# Minibinder mutants against an anti-sigma factor antagonist

The target is an anti-sigma factor antagonist from Streptomycetaceae.

Target sequence: MALRVNEGDQDGWAVIQVSGEMDLVTSPVLRQRVHEAVADGRRRLVVDLSEVLFCDSSGVGVLIATRRLIRSCQGELRLILPAQGAEDGSHVNRVLAALGVRRLFSVYADVDTAVLDSVPPLSA

Starting binder: RRFTPAQRRQARRLLPNVAEDLYDLPPEVVEQVARTLRRAGFSLEEVRRALAANLPEPIARRQMAIIERQYQ

Predicted starting complex, target first:
Amino acid sequence: MALRVNEGDQDGWAVIQVSGEMDLVTSPVLRQRVHEAVADGRRRLVVDLSEVLFCDSSGVGVLIATRRLIRSCQGELRLILPAQGAEDGSHVNRVLAALGVRRLFSVYADVDTAVLDSVPPLSA
Amino acid sequence: RRFTPAQRRQARRLLPNVAEDLYDLPPEVVEQVARTLRRAGFSLEEVRRALAANLPEPIARRQMAIIERQYQ
Repeated sequence: MALRVNEGDQDGWAVIQVSGEMDLVTSPVLRQRVHEAVADGRRRLVVDLSEVLFCDSSGVGVLIATRRLIRSCQGELRLILPAQGAEDGSHVNRVLAALGVRRLFSVYADVDTAVLDSVPPLSA
Repeated sequence: RRFTPAQRRQARRLLPNVAEDLYDLPPEVVEQVARTLRRAGFSLEEVRRALAANLPEPIARRQMAIIERQYQ
């Protein structure tokens, strides 16, 4: 059960692409990469979860902690989740909704959309 | 069986980060995290020490109360 994290930059946003499984053992990798981005001065962060196949409550905890960290430095966090209705691509969406925390996040369908200030986030 | 001994050692090394991340989690999420920690083999005392070391005392007390119920 591996987690892969790739980092990029698009239109002034730090982009962290996550794939694989987010669980107790793997989600700290994401946590560390977020902290490093903030330590490097990044305040506009996109976390792309569209390739995450599994996410448990430890993974959700890291996402909420990421939100807290970014807000504490007056930054902005945007998540990429597939629109609800996509079979395998909506797992994280369903987990966040089931735990009642989906509404905490600004969610977009893809990175290209998320880095445009003219496109509003998807409804919860 | 879900976690190998090597994975459990890694998770133990990262327990402070897990504890810190509990800061503002809703009760329902804390309950699920607690069950995950129990399945991974962490003792209640290990978890208590991690929360005490990594969260403000009122927050640690609140989250620990939820966690304790999941270990009973």

All structures and outcomes here are computed predictions, not measurements.

## 1. V18->L

Binder V18, in helix 1, rests against target L24. Swapping it for leucine leaves the ranking about the same, so the starting binder remains the working design. The leucine only grazes target L24, and its extra carbon seems to add no useful packing.

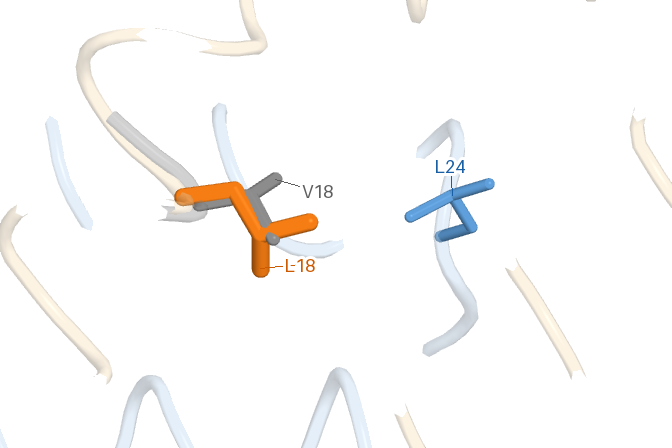
V18->L beside target L24, with the old side chain in gray, the new one in orange and the target in blue. In every panel, a dashed line is a polar contact in that particular model; the text follows the consensus of the predictions, so the two can differ.

## 2. T36->Q

Binder T36 meets target L24 from helix 2. The glutamine mutant comes out behind in the prediction and is set aside. It cannot be placed reliably on the target, so there are no new contacts to explain the result.

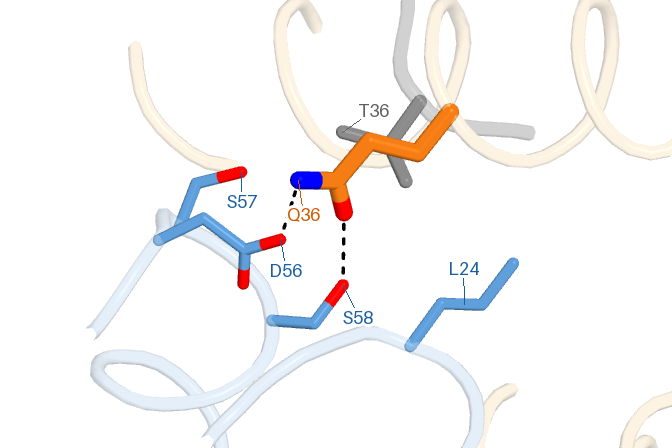
T36->Q with target L24, D56, S57 and S58.

## 3. E28->Q

Binder E28, in helix 2, makes only a glancing contact with target L99. The swap to glutamine is favored by the calculation and enters the working design.

Q28 lies against target L99 and hydrogen-bonds to its backbone, while the salt bridge from binder E20 to target R31 drops out. An amide can donate a hydrogen bond to a backbone carbonyl and a carboxylate cannot, which probably accounts for the gain.

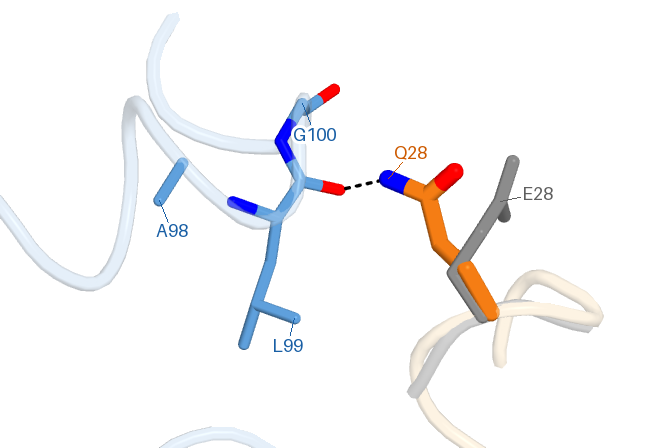
E28->Q with target A98, L99 and G100.

## 4. R1->M

R1, in the binder's N-terminal loop, forms salt bridges with target E21 and D23 and leans on target F54. With methionine here the mutant ranks far worse, and R1 stays. No dependable binding arrangement emerges. Methionine is long and flexible but uncharged, which suggests that pairing with the two acids helps position the binder.

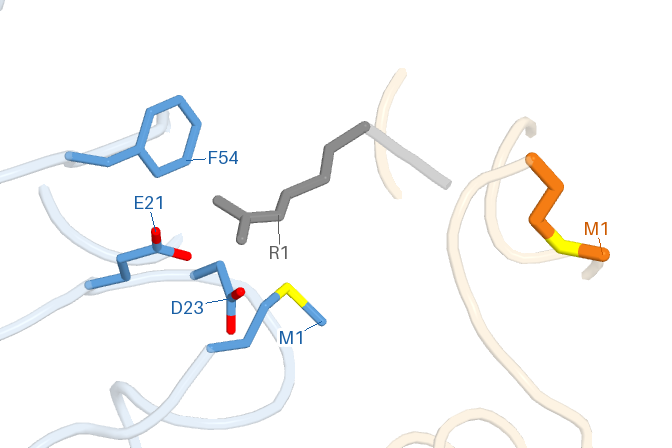
R1->M laid onto the earlier design's pose, with target M1, E21, D23 and F54.

## 5. T36->Q

The swap of binder T36, which touches target L24, is repeated with Q28 now in place. It is again disfavored by the calculation, and threonine is retained.

This time the contacts can be read: Q36 sits against target D56 and hydrogen-bonds to target D56, S57 and S58, including the S58 backbone. Binder N17, E20 and D21 gain contacts with target R31, but binder A11 loses target L24. The added polar contacts may not repay the cost of burying a larger amide and loosening the packing around that leucine.

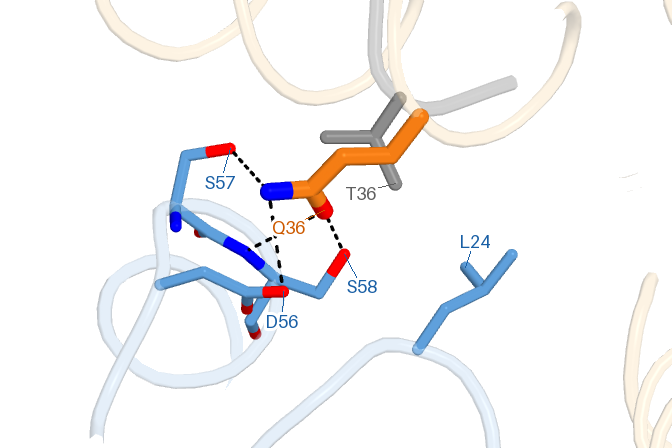
T36->Q in the Q28 background, with target L24, D56, S57 and S58.

## 6. F3->Y

F3, in the binder's N-terminal loop, covers target L24 and V25. The tyrosine mutant is predicted to bind better and becomes the working design, with Q28 carried along.

Y3 keeps both contacts and also reaches target M1. Elsewhere, the backbone of binder E20 gains a hydrogen bond to target R68. The hydroxyl likely extends the ring's reach without spoiling its hydrophobic fit.

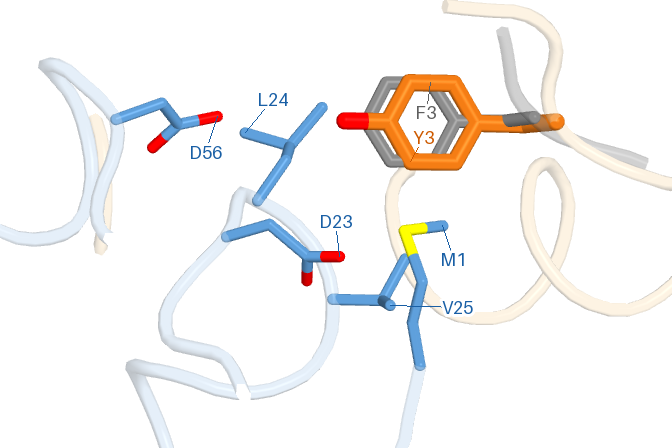
F3->Y with target M1, D23, L24, V25 and D56.

## 7. Y23->A

Binder Y23, at the end of helix 1, lies against target R68. Trimming it to alanine is predicted to be harmless but no improvement, so the working design keeps tyrosine.

A23 has no lasting contact with the target. The backbone bond from binder E20 to target R68 is lost, while binder D21 gains packing against target R31. The ring appears to be dispensable.

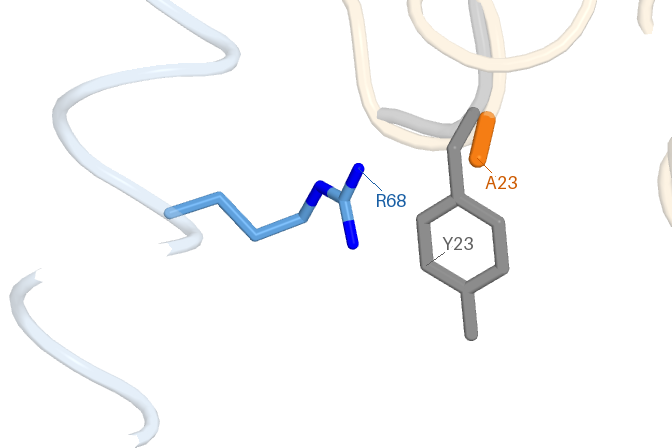
Y23->A beside target R68.

## 8. R1->K

In the working design, binder R1 touches target M1 and F54 and pairs with target E21. The lysine mutant ranks about level and is not adopted.

K1 forms salt bridges with target E21 and D23, and binder L14 picks up target V25. Lysine lacks arginine's packing contacts yet avoids the penalty seen with methionine, so positive charge looks like the main requirement.

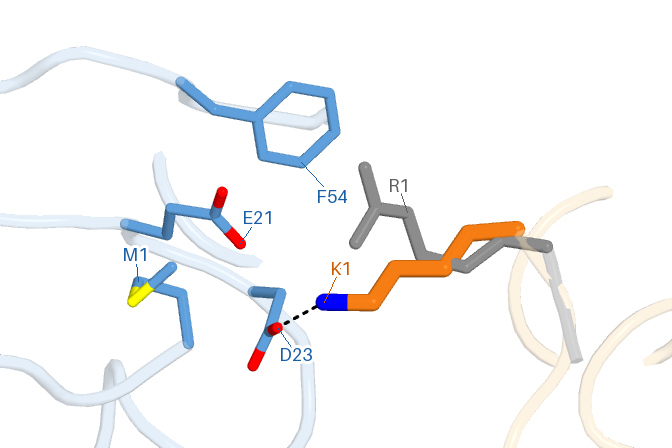
R1->K with target M1, E21, D23 and F54.

## 9. Y23->Q

Binder Y23, the ring against target R68, is now swapped for glutamine. This mutant ranks worse and is dropped.

Q23 finds no stable partner on the target, and the backbone of binder E20 loses its bond to target R68. Alanine has the same losses without the penalty, so they do not explain this outcome.

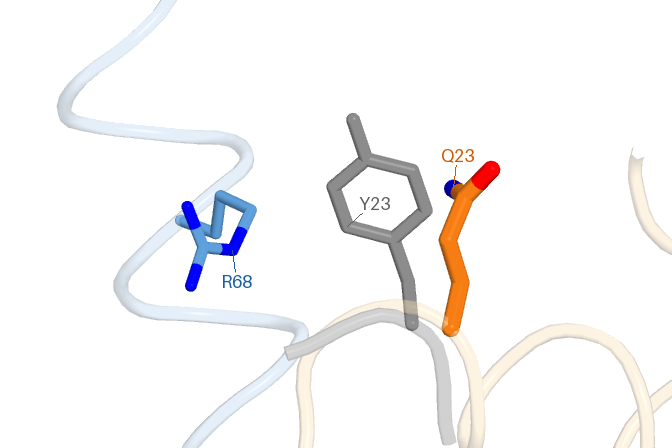
Y23->Q beside target R68.

## 10. L25->R

Binder L25, in the loop between helices 1 and 2, nestles against G61 and I64 on a target helix. Arginine here is predicted to be very harmful, and leucine stays. The mutant's placement is too uncertain to assign contacts. A long, charged side chain is presumably a poor match for the shallow, nonpolar surface that glycine and isoleucine form.

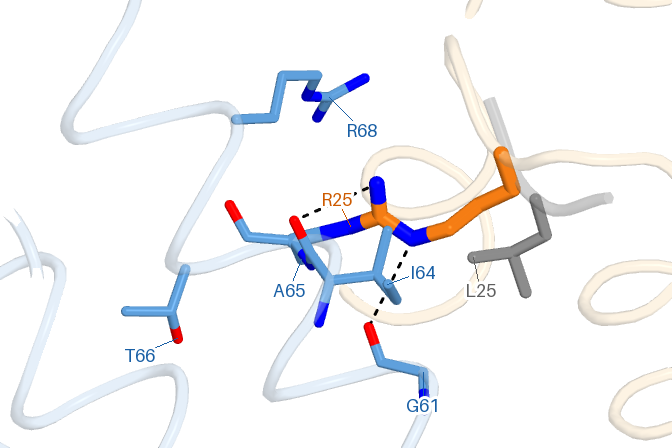
L25->R with target G61, I64, A65, T66 and R68.

## 11. Q28->I

Binder Q28 touches target L99 and hydrogen-bonds to its backbone. With isoleucine the mutant is predicted to bind worse, so glutamine remains.

I28 still contacts target L99, but its side chain cannot make the hydrogen bond. Binder L14 gains target V25, and binder R1 loses target M1. Taken with the glutamate result, this suggests that a hydrogen-bond donor is worth more here than packing alone.

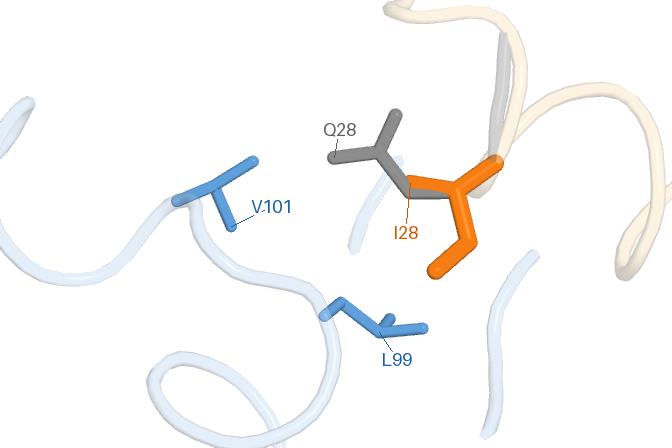
Q28->I with target L99 and V101.

## 12. V18->P

Binder V18 only brushes target L24 in the working design. The swap to proline is strongly disfavored by the calculation and is discarded. No trustworthy complex is obtained. Proline lacks the backbone NH that a helix needs, so distortion of helix 1 is a likelier cause than loss of so light a contact.

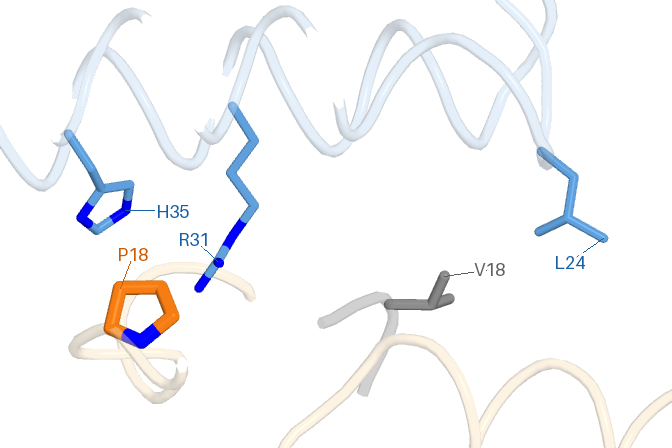
V18->P laid onto the earlier design's pose, with target L24, R31 and H35.

## 13. Q10->E

Binder Q10, in helix 1, just reaches target V25. Glutamate comes out about even in the prediction, leaving the working design unchanged.

E10 and binder L14 both settle against target V25, while the backbone bond from binder E20 to target R68 disappears. The new charge forms no salt bridge with the target, and the small shifts may simply offset one another.

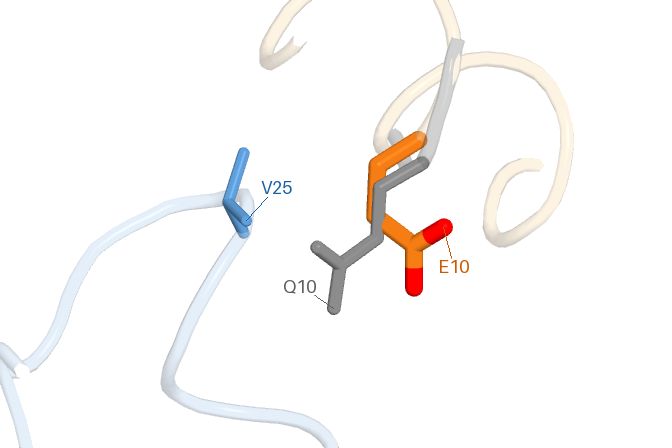
Q10->E beside target V25.

## 14. R1->W

Tryptophan replaces binder R1, which contacts target M1 and F54 and forms a salt bridge with target E21. The mutant comes out far behind in the prediction, and arginine is kept.

W1 holds no consistent contact with the target. Aromatic bulk apparently cannot stand in for positive charge, in line with the methionine and lysine results.

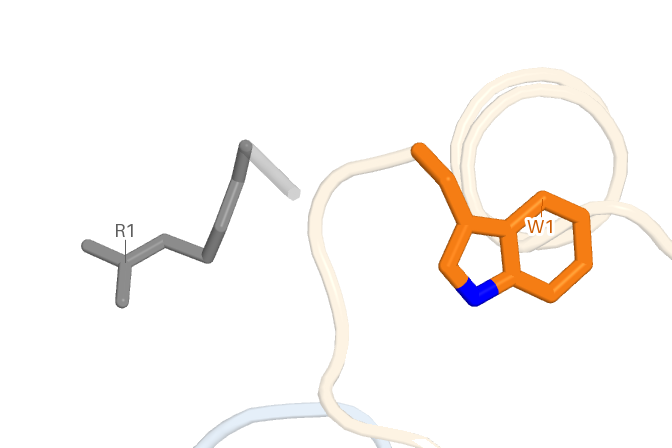
R1->W with the old binder laid onto the new pose and no target residue near enough to draw.

## 15. P5->R

Binder P5, near the start of helix 1, has no persistent contact with the target. The calculation is indifferent to arginine here, so proline stays. R5 does not engage the target either, and the position probably lies outside the interface.

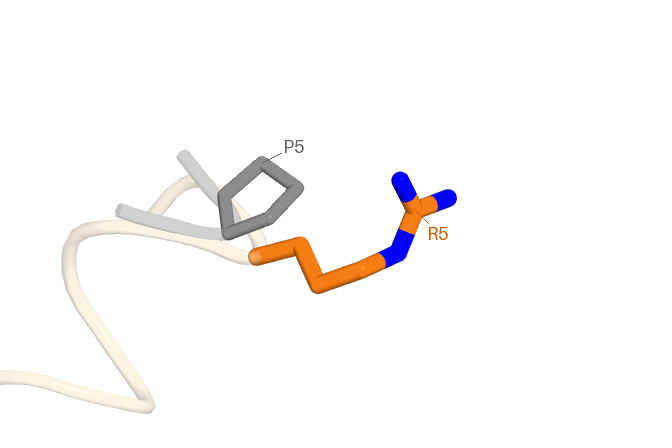
P5->R, with no target residue close enough to show.

## 16. D21->N

Binder D21, in helix 1, forms a salt bridge with target R31 and sits against target G61 and A65. The asparagine mutant is predicted to bind far worse and is not carried forward.

N21 hydrogen-bonds to target R31 and keeps target A65, but the salt bridge and the G61 contact are gone. Binder Q28 also loses its packing against target L99. Since the two side chains are nearly the same size, the missing negative charge is the likely cause.

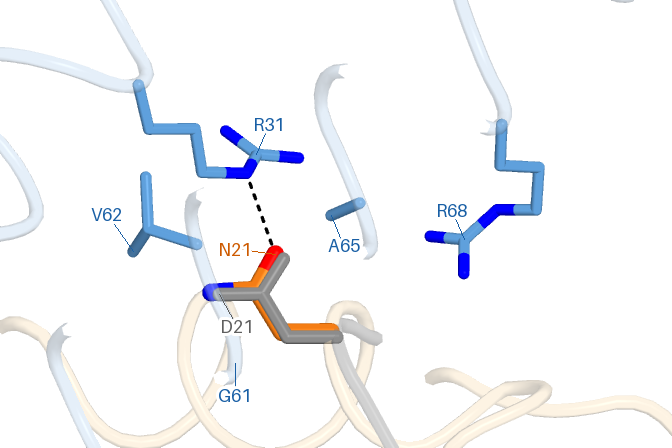
D21->N with target R31, G61, V62, A65 and R68.

## 17. L14->N

Binder L14, in helix 1, leans on target P28. With asparagine the mutant ranks far better and becomes the working design.

N14 keeps the P28 contact and hydrogen-bonds to the backbone of target L24 and V25. Binder Q7 gains target M1 and V25, while binder E20 loses its backbone bond to target R68 and binder Q28 its packing against target L99. The short amide probably satisfies backbone groups in the target loop that leucine could only cover.

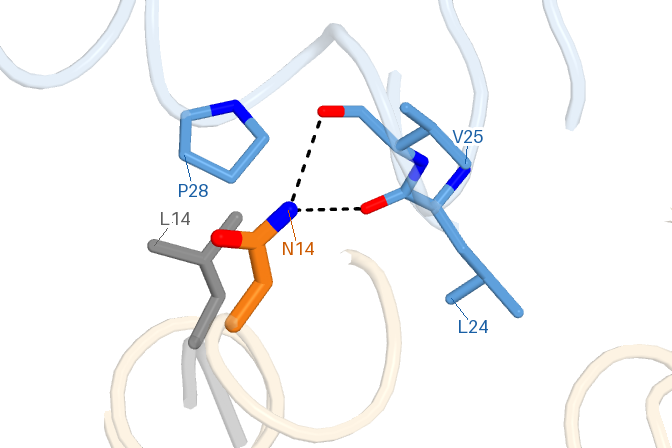
L14->N with target L24, V25 and P28.

## The resulting design

The best design overall carries F3->Y + L14->N + E28->Q. It ranks far better than the start, and its interface is predicted with confidence.

Final binder: RRYTPAQRRQARRNLPNVAEDLYDLPPQVVEQVARTLRRAGFSLEEVRRALAANLPEPIARRQMAIIERQYQ

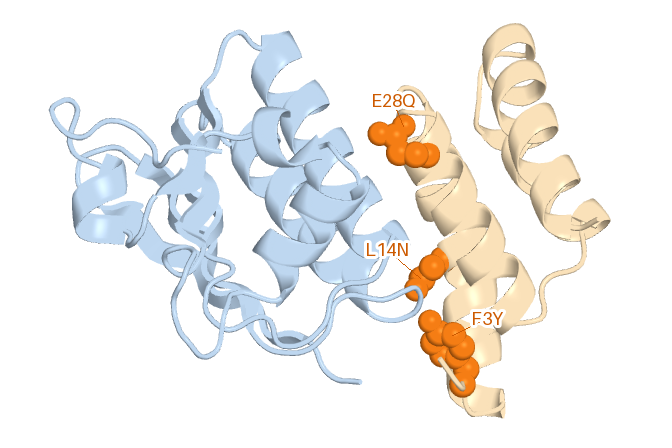
The whole final complex, with the target in pale blue, the binder in pale orange and the side chains that differ from the start as orange spheres.

## What this target wants from a binder

The predictions favor amides that reach the target's backbone: asparagine at binder position 14 for target L24 and V25, and glutamine at binder position 28 for target L99. They also favor complementary charges, with arginine or lysine at binder position 1 facing target E21 and D23, and aspartate at binder position 21 facing target R31.

Packing supplies much of the rest. Binder Y3, A11, V18, T36 and L37 surround target L24, with tyrosine preferred over phenylalanine at position 3, and binder L25 covers target G61 and I64. The binder swaps P5->R, Q10->E, V18->L and Y23->A are each predicted to be harmless, although Y23->Q is not.

On the binder, the calculation most strongly disfavors removing the charge at position 1 or 21, arginine at 25 and proline at 18. Isoleucine at 28 and glutamine at 36 are also predicted to be harmful, the latter even when it adds hydrogen bonds.